Biochemist: What surface does the binder cover? The target is a phosphoribosyltransferase domain-containing protein from Actinomycetota, and the binder is a 63-residue minibinder.

Target: MMRALGSLSELIFPVRCLGCSVLGIEICSSCRTLWSRHIYRTESSFDGRKFPIYSSVKYSAVASKVIMKSKEDALSIADNLIISSLDHALTYFQKEIGSGFLVPIPSRMSASRKRGRKYINRMVEGLGITPLDVLSHSRAVRDQSTLHAADRIKNLDGALFVNPQTQKIFSKSDPAISVIIIDDLVTTGATLSEAARALHAGGFHVLGSVTACLAKPVR

Starting binder: MSLRELMRRLARETLARVRHLDPYQRRIRTLLGVYESLQERGIDGVDPDLLVEVVREVMAAAA

A model of the two together, with the target as the first chain:
Amino acid sequence: MMRALGSLSELIFPVRCLGCSVLGIEICSSCRTLWSRHIYRTESSFDGRKFPIYSSVKYSAVASKVIMKSKEDALSIADNLIISSLDHALTYFQKEIGSGFLVPIPSRMSASRKRGRKYINRMVEGLGITPLDVLSHSRAVRDQSTLHAADRIKNLDGALFVNPQTQKIFSKSDPAISVIIIDDLVTTGATLSEAARALHAGGFHVLGSVTACLAKPVR
Amino acid sequence: MSLRELMRRLARETLARVRHLDPYQRRIRTLLGVYESLQERGIDGVDPDLLVEVVREVMAAAA
């Protein structure tokens, strides 16, 4: 016996709209308008030092689903939307601020899905650029039983740091390596500020950040 | 093969892929590529000064 009507439709029309699940197209015109690329120029700071944040797409219900499907399922159309949005914002950033190596925000060590652990790296690779993957969550080193007590306390604070080995290799550059922090979504900017602090402490010159999406917090 | 000779080989392979870039980008990308290749092979605790020295030598030889 044939499966339910929805299953039959998938056999005939194997694609569904990423935003609203309507059959027959990977993203319909209505959902596409909610993924409208612009350039949003905001800023954040660490230790009194300001840095720019360039973003392309305003966060919406469609943007939420695009991010979820890319992050959790590595769905090609979702990946491509995020990569295109990053490329758009990065192009303006490089023209207006400067060029640098792309540093992805790391996934948390305890994430239940392995694919999510390297999500932002995959986005940067989708730009045709090798990421400068030098940031870790403090908890990413928890598996190494040689951590000192002070480092374990930092892990509990959700801190980011430059990997000690990579710091030794790259922080000796003269001039300091210019970097751009890459993430999928900015809200308060707290993660980007912590990343900027860690990179600055690690001897890198932080130009700013580029994200695919911008969410403005409710006042 | 010695670690130094492995590093030279990896540096030459990486440099060939990034030869079109300016000298600064080439050096940093070659360092990154060798480091990542060593990590993929499970080789940890690499002396940073040795890696930098090897990459400098390979780039000078290719100039």

Structural biologist: It covers a hydrophobic patch formed by target F101, L132, I169, F170 and I177, bordered by polar and charged residues. The binder's second helix lies across it, helped by the following loop and third helix. All structures and binding outcomes here are predicted rather than measured.

Biochemist: The starting binder is our working design. Would L32→N hurt its grip?

Structural biologist: Yes, it is predicted to weaken binding. Binder L32, in the second helix, rests against target L132 and F170. Asparagine yields no reliable pose, perhaps because its amide is poorly satisfied in these surroundings.

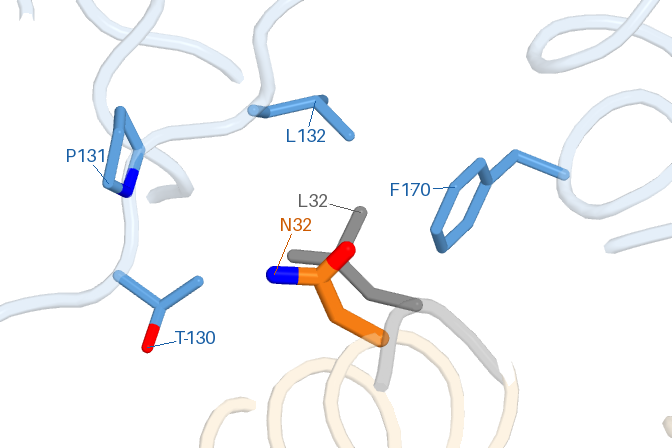
L32→N near target L132 and F170, with the old side chain gray, the new one orange and target residues blue. These views use one predicted model apiece and draw its polar contacts as dashes; some don't hold up in repeat predictions, and the text doesn't count them.

Biochemist: Does L32→S bind less well than the working design?

Structural biologist: Yes, less well in the prediction, with no dependable placement. Serine is small and polar, and probably cannot replace leucine's contact with target L132 and F170.

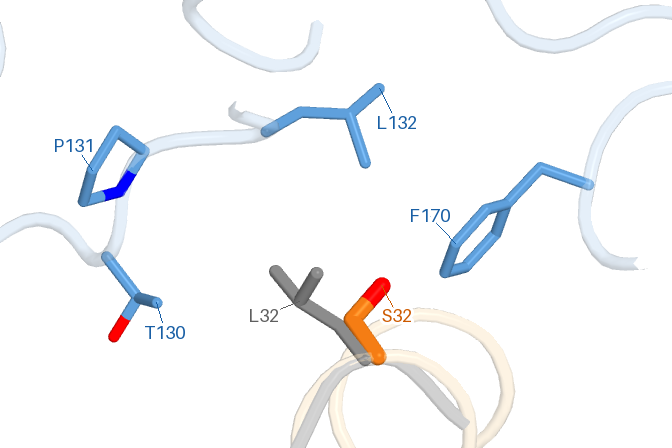
L32→S laid onto the earlier pose, beside target L132 and F170.

Biochemist: Does the neighboring change L31→Y leave binding unchanged?

Structural biologist: No, predicted binding goes down and the pose becomes uncertain. Binder L31 sits against target I169 and F170, where a tyrosine ring may be too bulky.

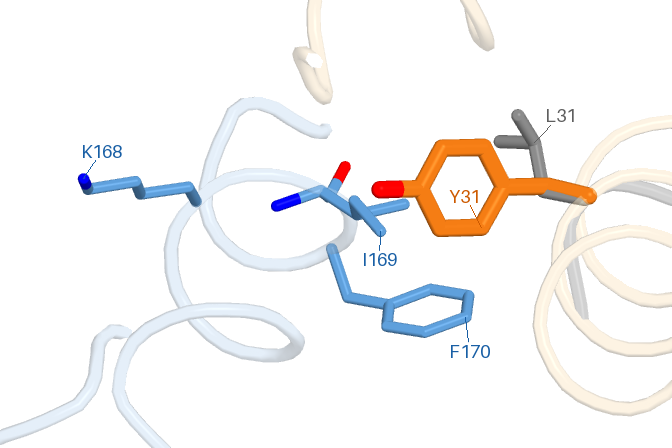
L31→Y laid onto the earlier pose, beside target I169 and F170.

Biochemist: In which direction does Y24→M/Y35→S push binding?

Structural biologist: Predicted binding stays about level, so the working design stands. In the second helix, binder Y24 loses its packing against target F101, and Y35 against target Q165 and I169; their replacements only graze the surface. Other contacts may compensate: binder R29 gains a hydrogen bond to target P131's backbone, and binder L32 reaches target V134 and T166.

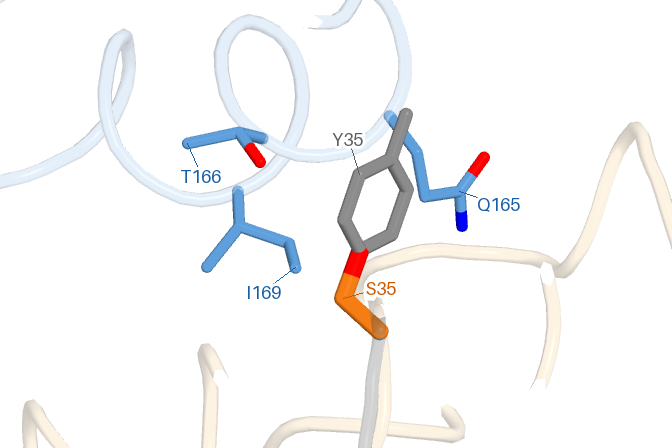
Y35→S near target Q165, T166 and I169, with the old binder laid onto the new pose.

Biochemist: Does I28→L/L51→M reduce affinity?

Structural biologist: Yes, computed affinity decreases, and no clear pose emerges. Binder I28 nestles among target F101, F170 and I177, while binder L51, in the third helix, meets target I169. Both replacements remain hydrophobic, suggesting that shape matters, though this trial cannot separate them.

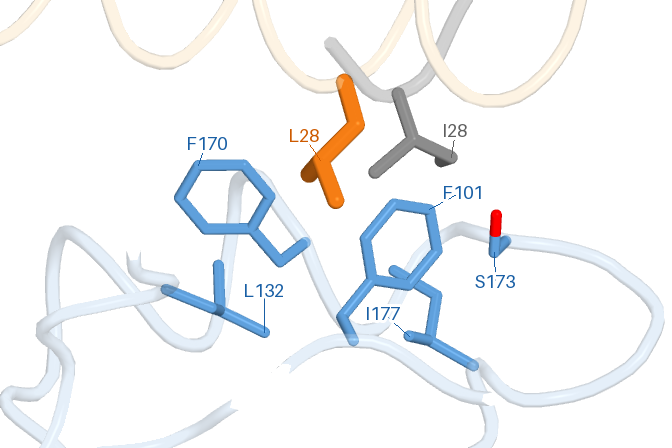
I28→L among target F101, F170 and I177.

Biochemist: Does the binder do better with Q25→E/Y35→F?

Structural biologist: Yes, it is predicted to bind better, and becomes the working design. Binder F35, lacking the hydroxyl, keeps target Q165 and I169 and adds T166. Binder E25 only brushes target F101, where glutamine packed. Binder Y24 gains a hydrogen bond to target P175's backbone, although some packing against target F170 and T130 is lost. Neither change can take the credit alone.

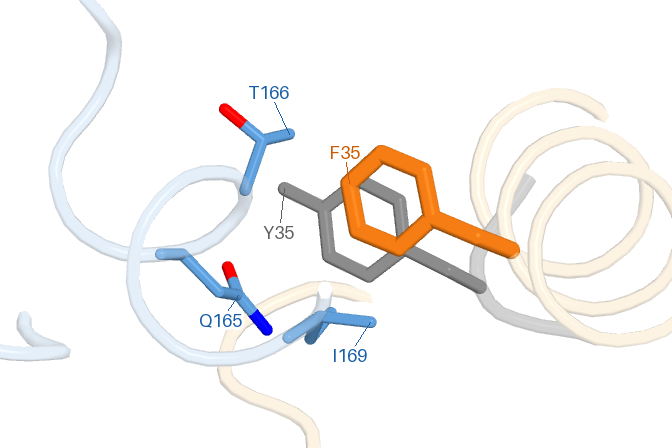
Y35→F beside target Q165, T166 and I169.

Biochemist: Would R27→S/L32→G hurt this design's grip?

Structural biologist: Yes, modelled binding weakens greatly, with no trustworthy pose. Binder R27 only skims target S173 and D174, whereas binder L32 contacts target T130, P131, L132 and F170. Glycine removes that side chain and may loosen the helix, though either change could contribute.

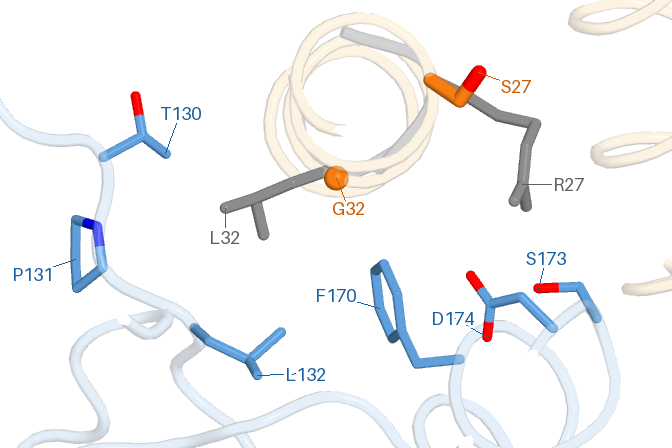
R27→S/L32→G laid onto the earlier pose, near target L132, F170, S173 and D174.

Biochemist: Does L32→N bind less well in this newer background?

Structural biologist: Yes, far less well by prediction, and its placement is unresolved. Asparagine alone apparently cannot repay the loss of leucine's packing here.

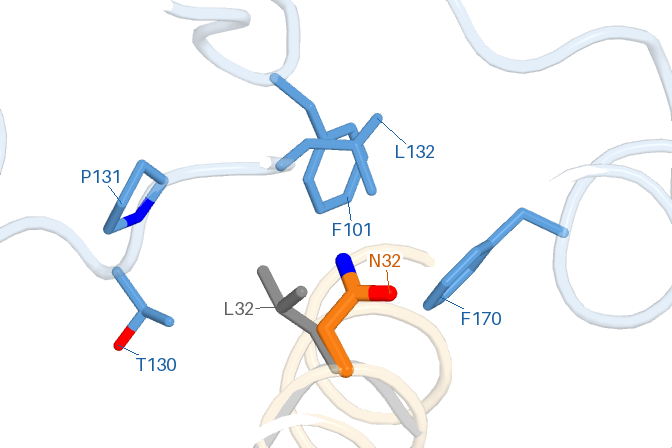
L32→N laid onto the earlier pose, near target T130, P131, L132 and F170.

Biochemist: Does R27→Q/L51→A leave binding unchanged?

Structural biologist: No, predicted binding falls sharply, without a convincing pose. Glutamine removes a positive charge near target D174, and alanine shortens the side chain covering target I169. Either loss could matter.

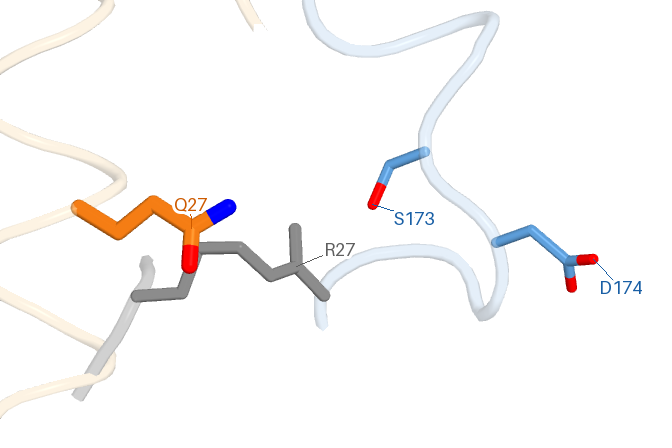
R27→Q beside target S173 and D174.

Biochemist: Which way does I28→L alone push binding?

Structural biologist: Steeply downward in the prediction, leaving no reliable pose. Binder I28 fits against target F101 and I177. Leucine has the same size but branches farther from the backbone, so this site seems to select for shape.

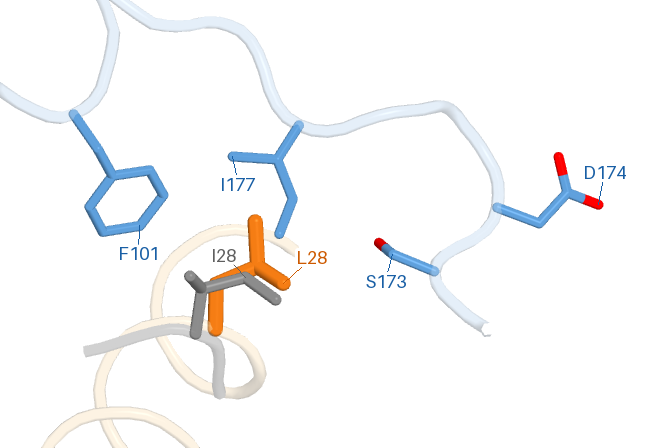
I28→L beside target F101 and I177.

Biochemist: Does Y24→R reduce affinity?

Structural biologist: No, computed affinity increases, and the change is kept. Binder Y24 lies against target D174 and P175; arginine retains the P175 packing and backbone hydrogen bond, while binder L31 regains target F170. Positive charge near target D174 may help, although arginine forms no salt bridge in this pose.

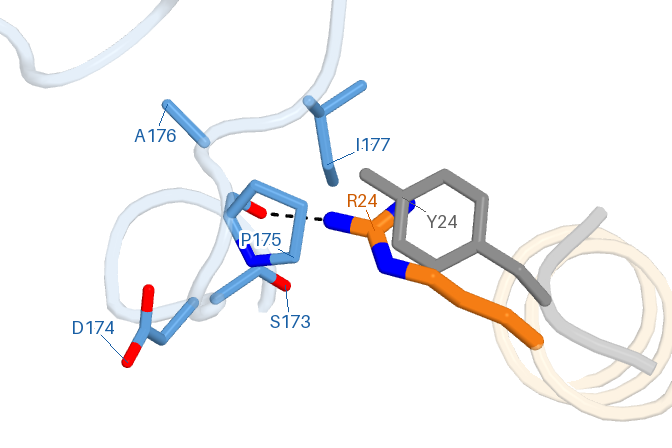
Y24→R beside target D174 and P175.

Biochemist: Does the binder bind better with R29→L?

Structural biologist: Yes, far better by prediction, making this the working design. Binder R29 touches target F101 and hydrogen-bonds to target T130's backbone; leucine packs against both residues. The pose shifts: binder R24 leaves target P175, binder R24 and R27 form salt bridges with target D174, and binder I28 regains target F170. A compact hydrophobic side chain may let the helix settle more favorably.

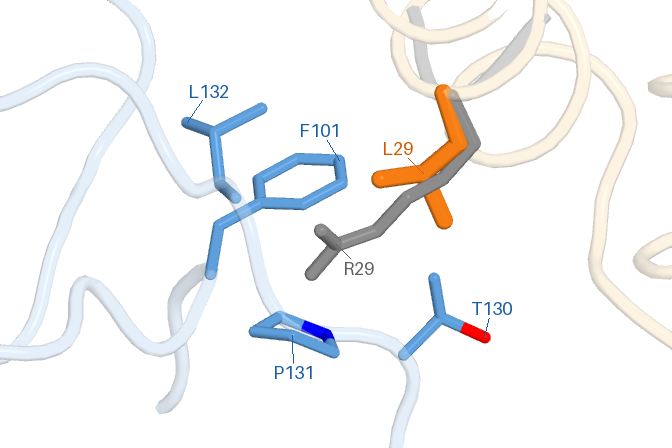
R29→L near target F101 and T130, with the old binder laid onto the new pose.

Biochemist: Would L29→V/G45→H hurt the grip?

Structural biologist: No, binding is expected to hold steady, and the working design stays. Binder V29 keeps target T130 but loses F101. In the binder's loop, histidine grazes target Q165 much as glycine does, while binder D44 gains a backbone hydrogen bond to it. These effects may offset each other.

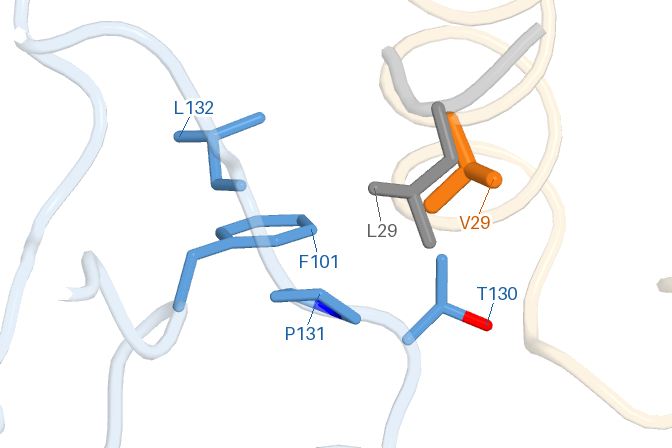
L29→V beside target F101 and T130.

Biochemist: Does R24→I/D49→V bind less well than the working design?

Structural biologist: Yes, predicted binding is much poorer, with no settled pose. Binder R24 pairs with target D174, and binder D49, in the third helix, with target K172. Hydrophobic replacements can make neither salt bridge, which plausibly explains the drop.

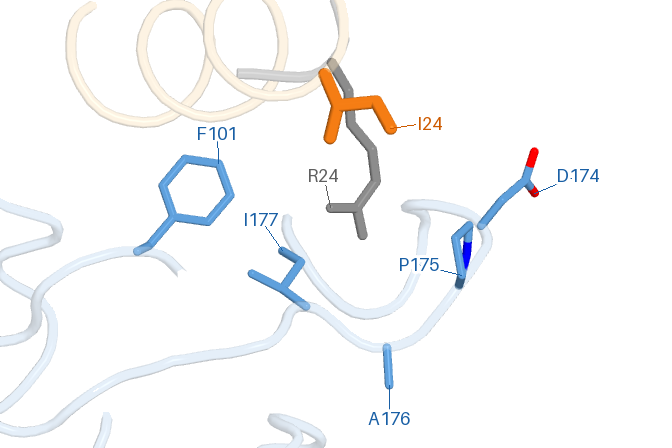
R24→I near target F101, D174 and P175.

Biochemist: Does the reversal R24→Y leave binding unchanged?

Structural biologist: No, modelled binding drops a long way. Tyrosine leans against target F101 instead of pairing with target D174, and binder P48 loses contact with target K172. Aromatic packing seems a poor substitute for arginine's polar interactions here.

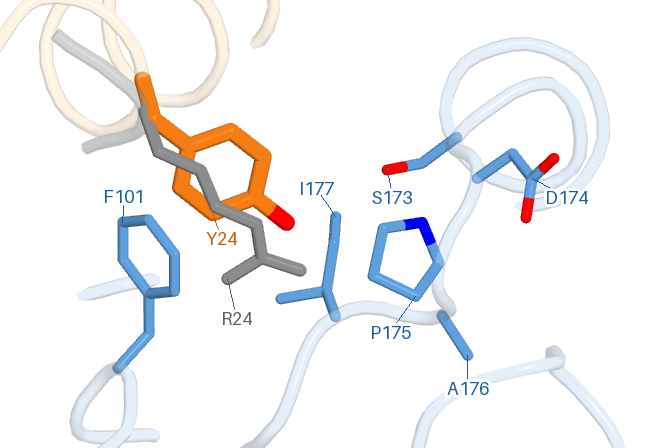
R24→Y near target F101 and D174.

Biochemist: In which direction does L32→N/E36→K push binding?

Structural biologist: Upward in the prediction, and both changes are kept. Binder E36, in the second helix, puts negative charge beside target D133; lysine turns that repulsion into a salt bridge. Binder L32 contacts target L132, D133 and V134, whereas asparagine contacts L132, D133 and F170 and hydrogen-bonds to D133's backbone. Binder R24 and R27 lose their salt bridges, but R24 hydrogen-bonds to target S173 and P175, and binder V18 reaches target T130.

The amide now has a partner, which may explain its acceptance. Lysine is never tried alone, however, and the background differs from the earlier asparagine trials, so the gain belongs to the pair.

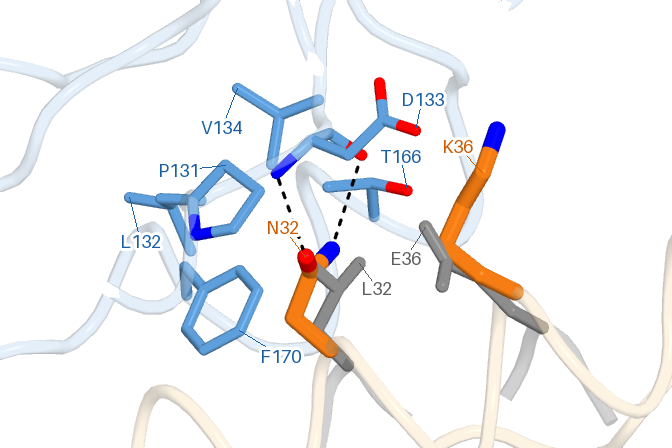
L32→N/E36→K near target L132, D133, V134 and F170.

Biochemist: Which design comes out best overall?

Structural biologist: This one, carrying Y24→R/Q25→E/R29→L/L32→N/Y35→F/E36→K. It is predicted to bind far better than the start, with a confidently modelled interface.

Final binder: MSLRELMRRLARETLARVRHLDPRERRILTLNGVFKSLQERGIDGVDPDLLVEVVREVMAAAA

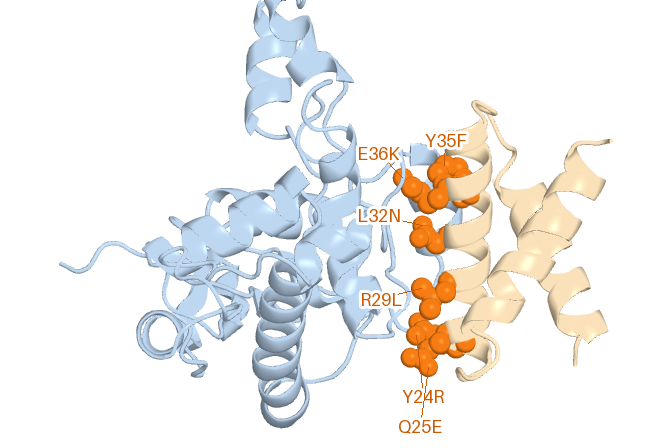
The final complex, with the target pale blue, the binder pale orange and side chains that differ from the start as orange spheres.

Biochemist: What does this target want from a binder?

Structural biologist: The predictions favor a closely fitted hydrophobic face: binder I28 against target F101, F170 and I177, binder L29 against target F101 and T130, and binder L31, F35 and L51 around target I169. At the edges, they favor binder R24 facing the target's S173 to P175 loop, and binder N32 together with K36 facing target D133.

They disfavor leucine at binder position 28, tyrosine at 31, and a return to tyrosine at 24 or arginine at 29. Small or polar residues at 32 fare poorly in the earlier backgrounds, so leucine looks the safer choice there unless a polar replacement finds a hydrogen-bond partner.